Engineer: A loop valine sits between two binder helices at this site on a DUF4387 domain-containing protein from Eubacteriales.

The target is: MKKLIDYTKILRSKNAGPLFITFDLIFNNSNDMEYVSENLKKEMIAKAYGVAENKIDIICYRVVNSIKITFPRKNISGCLADNDIYGCQQHMPLANIEI

The starting binder is: GLEEEIEEIKALLRNVNSIDAEEMQEIVEEFEKYLRRLIRTYGKEVVREMKSILERNIDEFKDDPKAYAFLRNLISAMERVLQ

Predicted structure:
């Protein structure tokens, strides 16, 4: 298995208003995008971020080889504990998921 | 049909404010690669049809300058592959 980031050309996080965070994944090719769409499960994201599965939205944009993931922002103290090495880069738990 | 592809494009346009200029450039590049694959598989007519559908929907985005500009960039990519 490989880390999620190893399939991506771009993996970035952004705030979506005050209550949500989004992640934009752009892939190198359609095969990697399809593999990730099939194997990246909401349960894995829920475990990595401490968010309920039913709050996670995953949208695949096949016409542009990308996936958007959106869920409510986690408690900031939990985020800092998990990501302090990289200055609270919120995408790192997602990037390190193995699939 | 093209219904899934058109809905994906519309969803991108509705979410344009979450997309910065560098991401937009990468997305347009990936769209152009996708269009070239469509042409290899189905011929240019499928891209002409997609372009026609998007042009008929352009008024939906006329009051959002960023979405309108993004849509124009996608249409320009379709024009490039049709040349």
């Amino acid at each position: 298995m490989k880390k999620l980031i190893d399939y991506t050309k771009i993996l970035r996080s952004k705030n979506a208003g005050p209550l949500f965070i989004t992640f934009d994944l752009i892939f190198n090719n359609s095969n990697d995008m399809e593999y990730v769409s099939e194997n990246l499960k909401k349960e894995m994201i829920a475990k990595a971020y401490g968010v309920a599965e039913n709050k996670i939205d995953i949208i695949c944009y096949r016409v542009v080889n990308s996936i958007k993931i959106t869920f409510p922002r986690k408690n900031i103290s939990g985020c800092l504990a998990d990501n302090d090495i990289y200055g609270c880069q919120q995408h790192m738990p997602l990037a390190n998921i193995e699939i | 049909g093209l219904e899934e592809e058109i809905e994906e494009i519309k969803a991108l346009l509705r979410n344009v404010n979450s997309i910065d200029a560098e991401e937009m450039q990468e997305i347009v590049e990936e769209f152009e690669k996708y269009l070239r694959r469509l042409i290899r598989t189905y011929g240019k007519e499928v891209v002409r049809e997609m372009k026609s559908i998007l042009e008929r929907n352009i008024d939906e985005f006329k009051d959002d300058p960023k979405a309108y500009a993004f849509l124009r960039n996608l249409i320009s990519a379709m024009e490039r592959v049709l040349q």

Analyst: That is the target's Val63, which forms a hydrophobic patch with Tyr61 and Val64. The target's strands add basic Lys9, Arg12, Lys14 and Lys68. All structures and outcomes here are computed, with no experiment to confirm them.

Engineer: What is the expected outcome of the binder mutation Tyr34→Val?

Analyst: Binding is predicted to diminish. Tyr34, in helix 2, rests against target Val63. With valine the binder has no reliable placement, perhaps because the shorter side chain cannot reach.

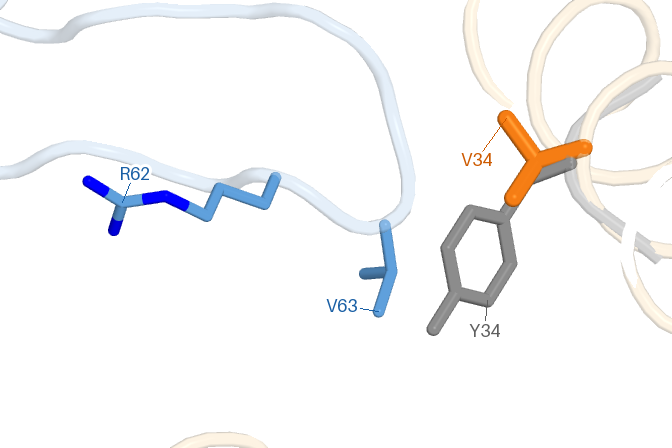
Tyr34→Val overlaid on the earlier pose near target Arg62 and Val63, with the old side chain gray, the new orange and target residues blue. Only one of the repeated predictions is pictured each time, with dashes for its possible hydrogen bonds; the discussion ignores those that don't recur across predictions.

Engineer: Is Glu5→Leu/Leu12→Gln/Tyr34→Gly favourable or unfavourable?

Analyst: Unfavourable, by prediction. Binder Glu5 and Tyr34 touch target Val63, while Leu12 meets target Tyr61 and Val64. The design docks uncertainly, plausibly through lost hydrophobic cover, though no single mutation can be blamed.

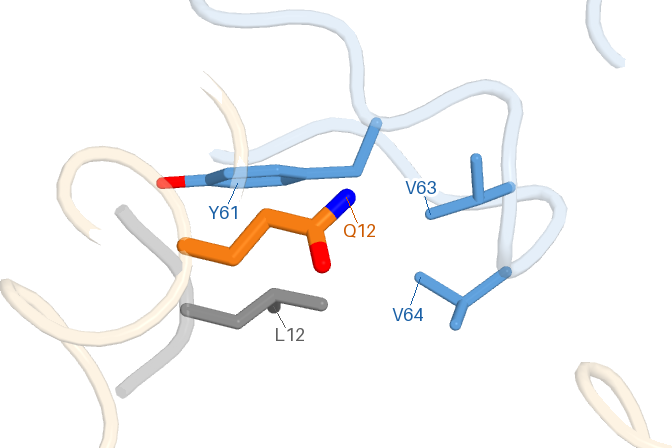
Leu12→Gln overlaid on the earlier pose, with target Tyr61, Val63 and Val64.

Engineer: Does Leu12→Phe hold the target more firmly than the incumbent, our best design so far?

Analyst: No, less firmly, the prediction says. Leucine's fit against target Tyr61 and Val64 gives way to an uncertain arrangement. The ring may be too bulky.

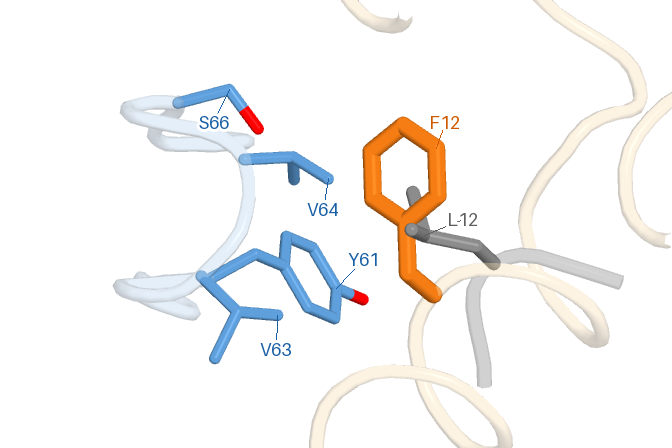
Leu12→Phe beside target Tyr61, Val63, Val64 and Ser66.

Engineer: What should I expect from Leu12→Glu/Ile27→Val/Glu30→Asp?

Analyst: Weaker binding is expected. All three original residues touch target Val64, and Glu30 also makes a salt bridge with target Lys9 and a hydrogen bond with Asn65. No dependable complex emerges. Burying a charge and shortening two side chains could each contribute.

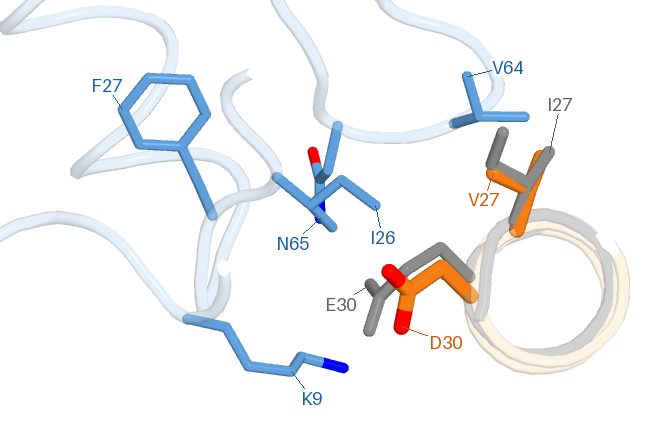
Glu30→Asp and Ile27→Val overlaid on the earlier pose, with target Lys9, Ile26, Val64 and Asn65.

Engineer: Is Ile9→Val favourable or unfavourable?

Analyst: Neither; it is predicted to be neutral, so the incumbent stays. Both side chains only graze target Val63 from helix 1, which may be why one methyl group matters little.

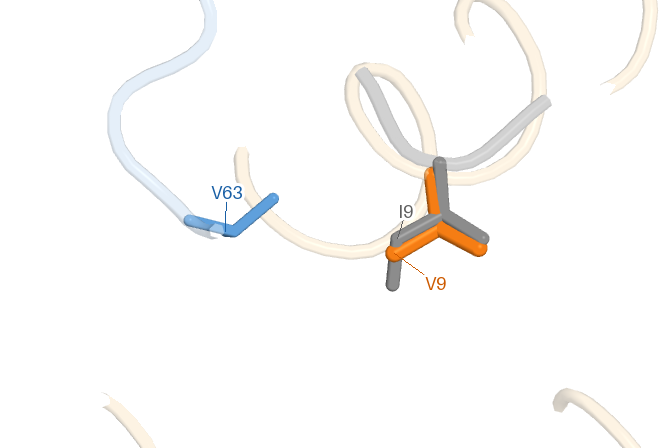
Ile9→Val beside target Val63.

Engineer: Does Glu8→Phe tighten the hold?

Analyst: No, the modelled hold is looser. Binder Glu8 lies along target Tyr61, Arg62 and Val63, hydrogen-bonding to the backbone of the latter two. A phenyl ring cannot make those bonds, which may explain why the docking becomes doubtful.

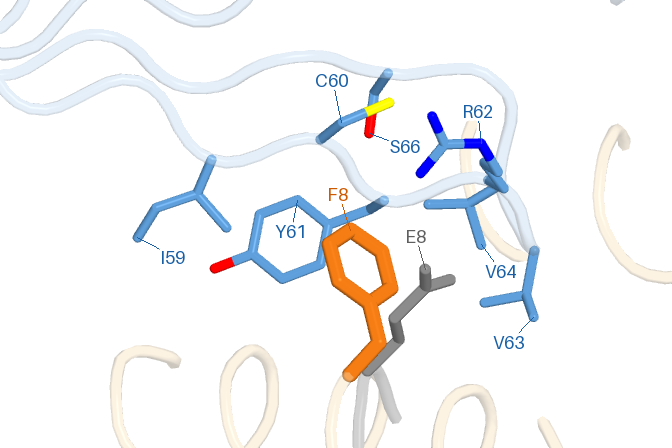
Glu8→Phe overlaid on the earlier pose, with target Tyr61, Arg62 and Val63.

Engineer: What is the expected result of Tyr34→Met?

Analyst: Binding is predicted to weaken. Tyrosine covers target Val63, whereas methionine yields no trustworthy pose. Since valine also fares worse, hydrophobicity alone seems insufficient, and the broad ring may matter.

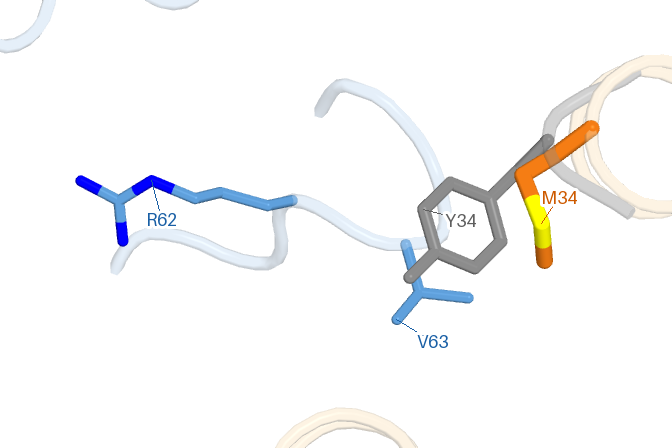
Tyr34→Met beside target Arg62 and Val63.

Engineer: State whether Leu12→Met helps or hurts.

Analyst: It is predicted to hurt. The binder no longer settles convincingly on the target. Leucine's branched shape may suit target Tyr61 and Val64 better than a flexible chain, a ring or a polar group.

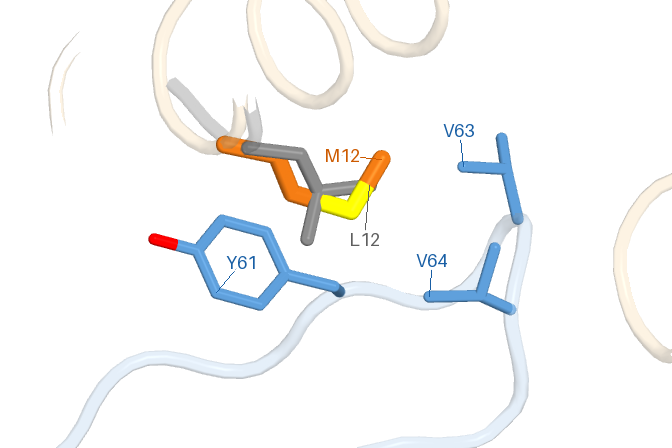
Leu12→Met beside target Tyr61, Val63 and Val64.

Engineer: Is Glu8→Tyr/Asp20→Trp/Glu22→Tyr expected to bind more firmly than the incumbent?

Analyst: No, less firmly in the prediction, and its position is unresolved. The mutations remove the carboxylates that bond to the target's loop backbone and pair with its Arg12 and Lys14. Their separate costs are unknown.

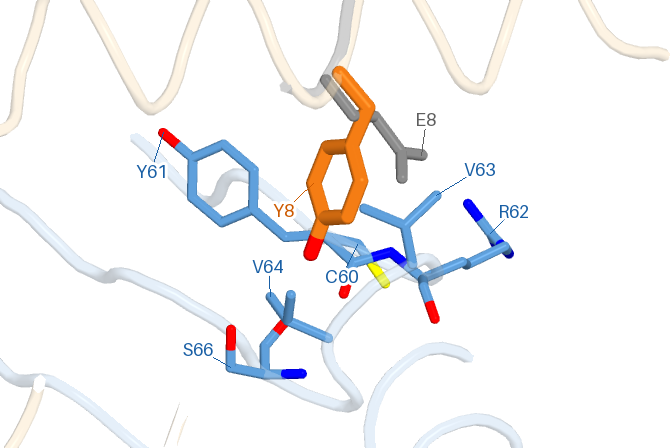
Glu8→Tyr overlaid on the earlier pose, with target Tyr61, Arg62 and Val63.

Engineer: What is the expected outcome of Glu8→Gln/Asn15→Asp/Ile19→Tyr?

Analyst: Greatly improved predicted binding, and this design replaces the start as incumbent. Gln8 keeps the backbone bonds to target Arg62 and Val63 and adds one to Cys60, plausibly because an amide can donate as well as accept. Binder Asn15 and Ile19 hardly reach the target, whereas Asp15 forms a salt bridge with its Lys68 and Tyr19 leans on its Asp24 and Lys68. The credit cannot be assigned to any one mutation.

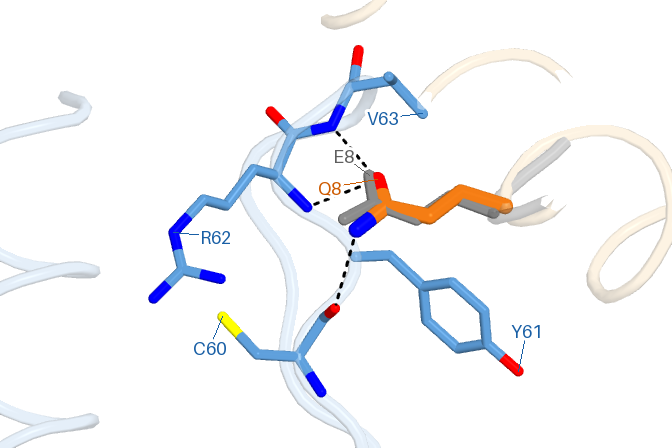
Glu8→Gln beside target Cys60, Tyr61, Arg62 and Val63.

Engineer: Is Phe31→Trp favourable or unfavourable?

Analyst: Unfavourable, as modelled. In helix 2, phenylalanine contacts target Val63 and Val64, but tryptophan keeps only Val63. Binder Asp15 gains a hydrogen bond to target Tyr61, yet its Lys68 bridge and the bond to target Cys60 disappear. The larger ring may disturb the fit.

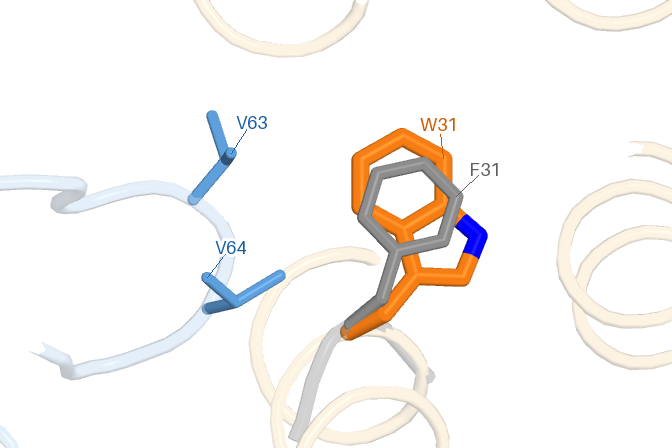
Phe31→Trp beside target Val63 and Val64.

Engineer: Does Ser18→Gln leave the target more firmly bound?

Analyst: Yes, more firmly by prediction, so it is carried forward. Both residues, at the end of helix 1, make a backbone hydrogen bond with target Lys14 and also bond to Lys68. Binder Tyr34 gains contact with target Arg62, while the bridge to target Lys68 and the packing against its Asp24 lapse. These contacts do not clearly explain the gain.

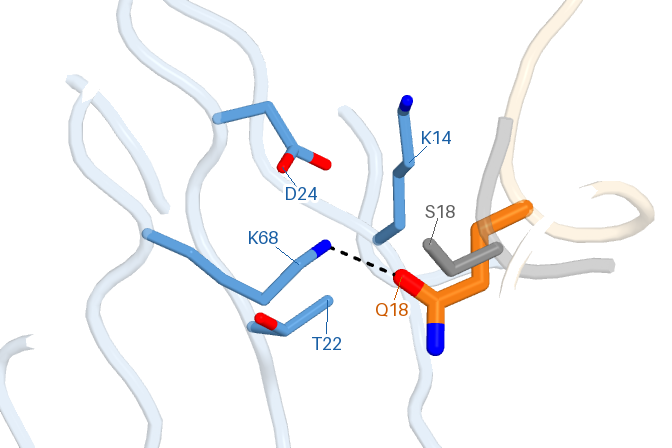
Ser18→Gln beside target Lys14, Thr22, Asp24 and Lys68.

Engineer: What should I expect from Asp15→Asn/Gln18→Glu/Tyr42→Arg?

Analyst: Predicted binding is about the same, so the incumbent stands. Glu18 forms a salt bridge with target Lys68 but sits near acidic target Asp24, and those effects may cancel. Binder position 15 stays marginal, 42 makes no lasting contact, and Glu30 loses its packing against target Lys9.

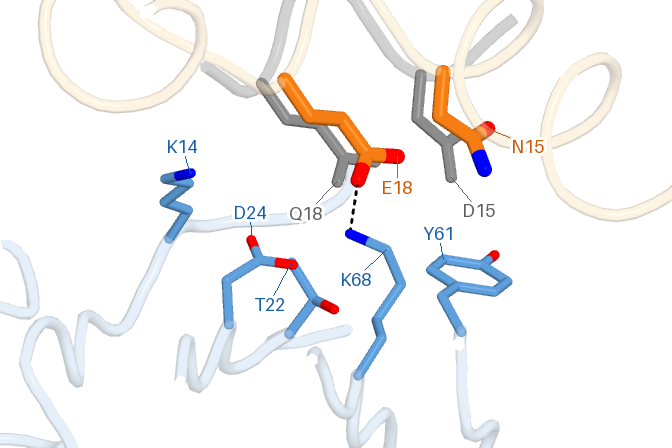
Gln18→Glu and Asp15→Asn beside target Lys14, Asp24, Tyr61 and Lys68.

Engineer: State whether Ile27→Leu helps or hurts.

Analyst: It is predicted to help, and joins the incumbent. Isoleucine touches target Val64 from helix 2. Leucine keeps that contact and reaches target Ile26, although binder Phe31 slips off Val64. Branching farther from the backbone may let it fill this hydrophobic space better.

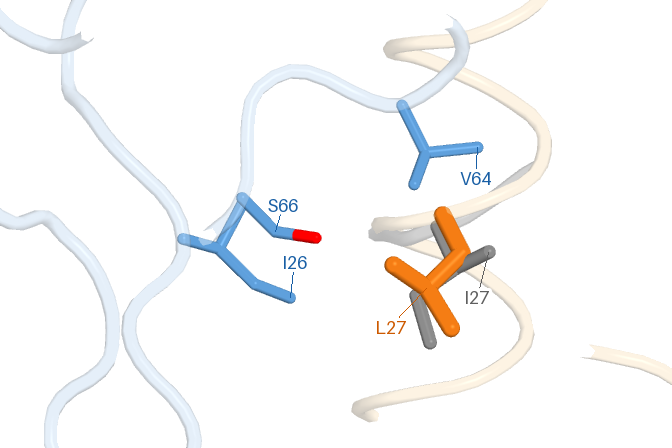
Ile27→Leu beside target Ile26, Val64 and Ser66.

Engineer: Does Glu23→Lys give a firmer hold?

Analyst: No, a far weaker one is predicted. Binder Glu23 pairs with target Arg12 and Lys14 despite the nearby Asp24. Lysine pairs with that aspartate instead, the binder shifts, and its Gln18 and Tyr19 lose hydrogen bonds to target Lys68. The basic neighbours apparently outweigh the acidic one.

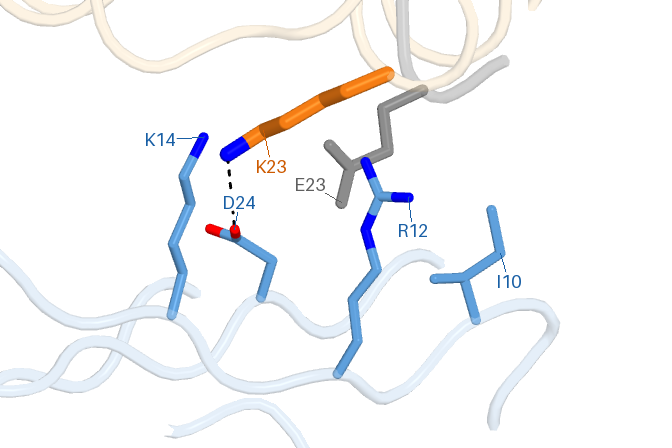
Glu23→Lys beside target Ile10, Arg12, Lys14 and Asp24.

Engineer: What is the expected result of Leu35→Ala?

Analyst: Binding is predicted to stay much the same, and the mutation is not kept. Neither side chain consistently meets the target from this spot in helix 2. Binder Tyr19 loses its bond to target Lys68 without evident cost.

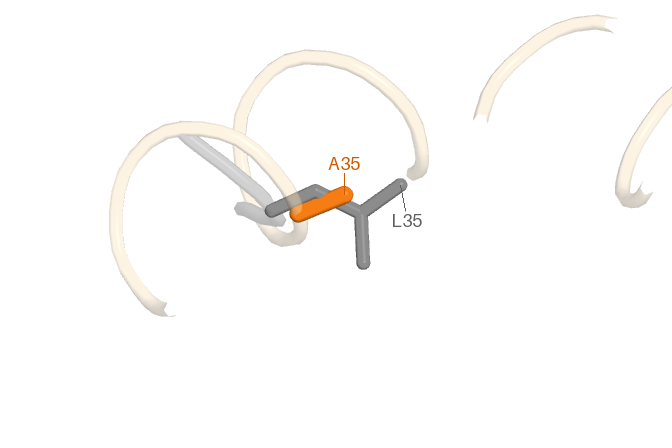
Leu35→Ala, with no target residue near enough to draw.

Engineer: Which design is best overall?

Analyst: The one carrying Glu8→Gln/Asn15→Asp/Ser18→Gln/Ile19→Tyr/Ile27→Leu. It has a confidently modelled interface and far better predicted binding than the start.

Its sequence is: GLEEEIEQIKALLRDVNQYDAEEMQELVEEFEKYLRRLIRTYGKEVVREMKSILERNIDEFKDDPKAYAFLRNLISAMERVLQ

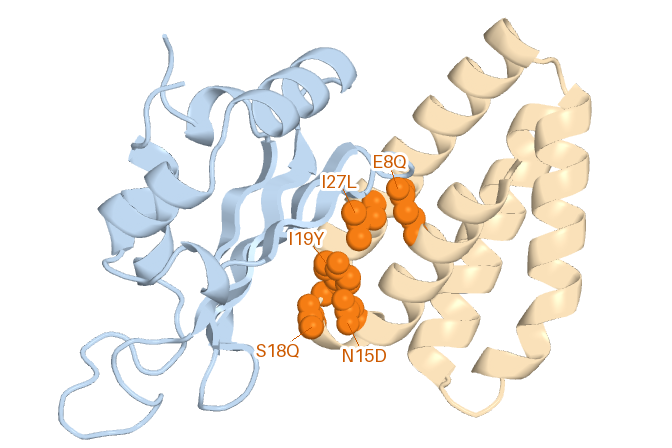
The final complex, with the target pale blue, the binder pale orange and side chains that differ from the start as orange spheres.

Engineer: What does this target want from a binder?

Analyst: The predictions favour closely fitted hydrophobic side chains, with binder Leu12, Leu27, Phe31 and Tyr34 covering the target's Ile26, Tyr61, Val63 and Val64. They also favour hydrogen-bonding groups: binder Gln8 at the target's loop backbone, and Gln18 and Tyr19 at its Lys68, though only Gln18's benefit is isolated. Acids at binder positions 20, 22, 23, 26 and 30 complement target Lys9, Arg12 and Lys14.

The predictions disfavour lysine at binder position 23 especially, along with aromatics at 8, tryptophan at 31, and replacing Leu12 or Tyr34, even with the hydrophobic alternatives tried.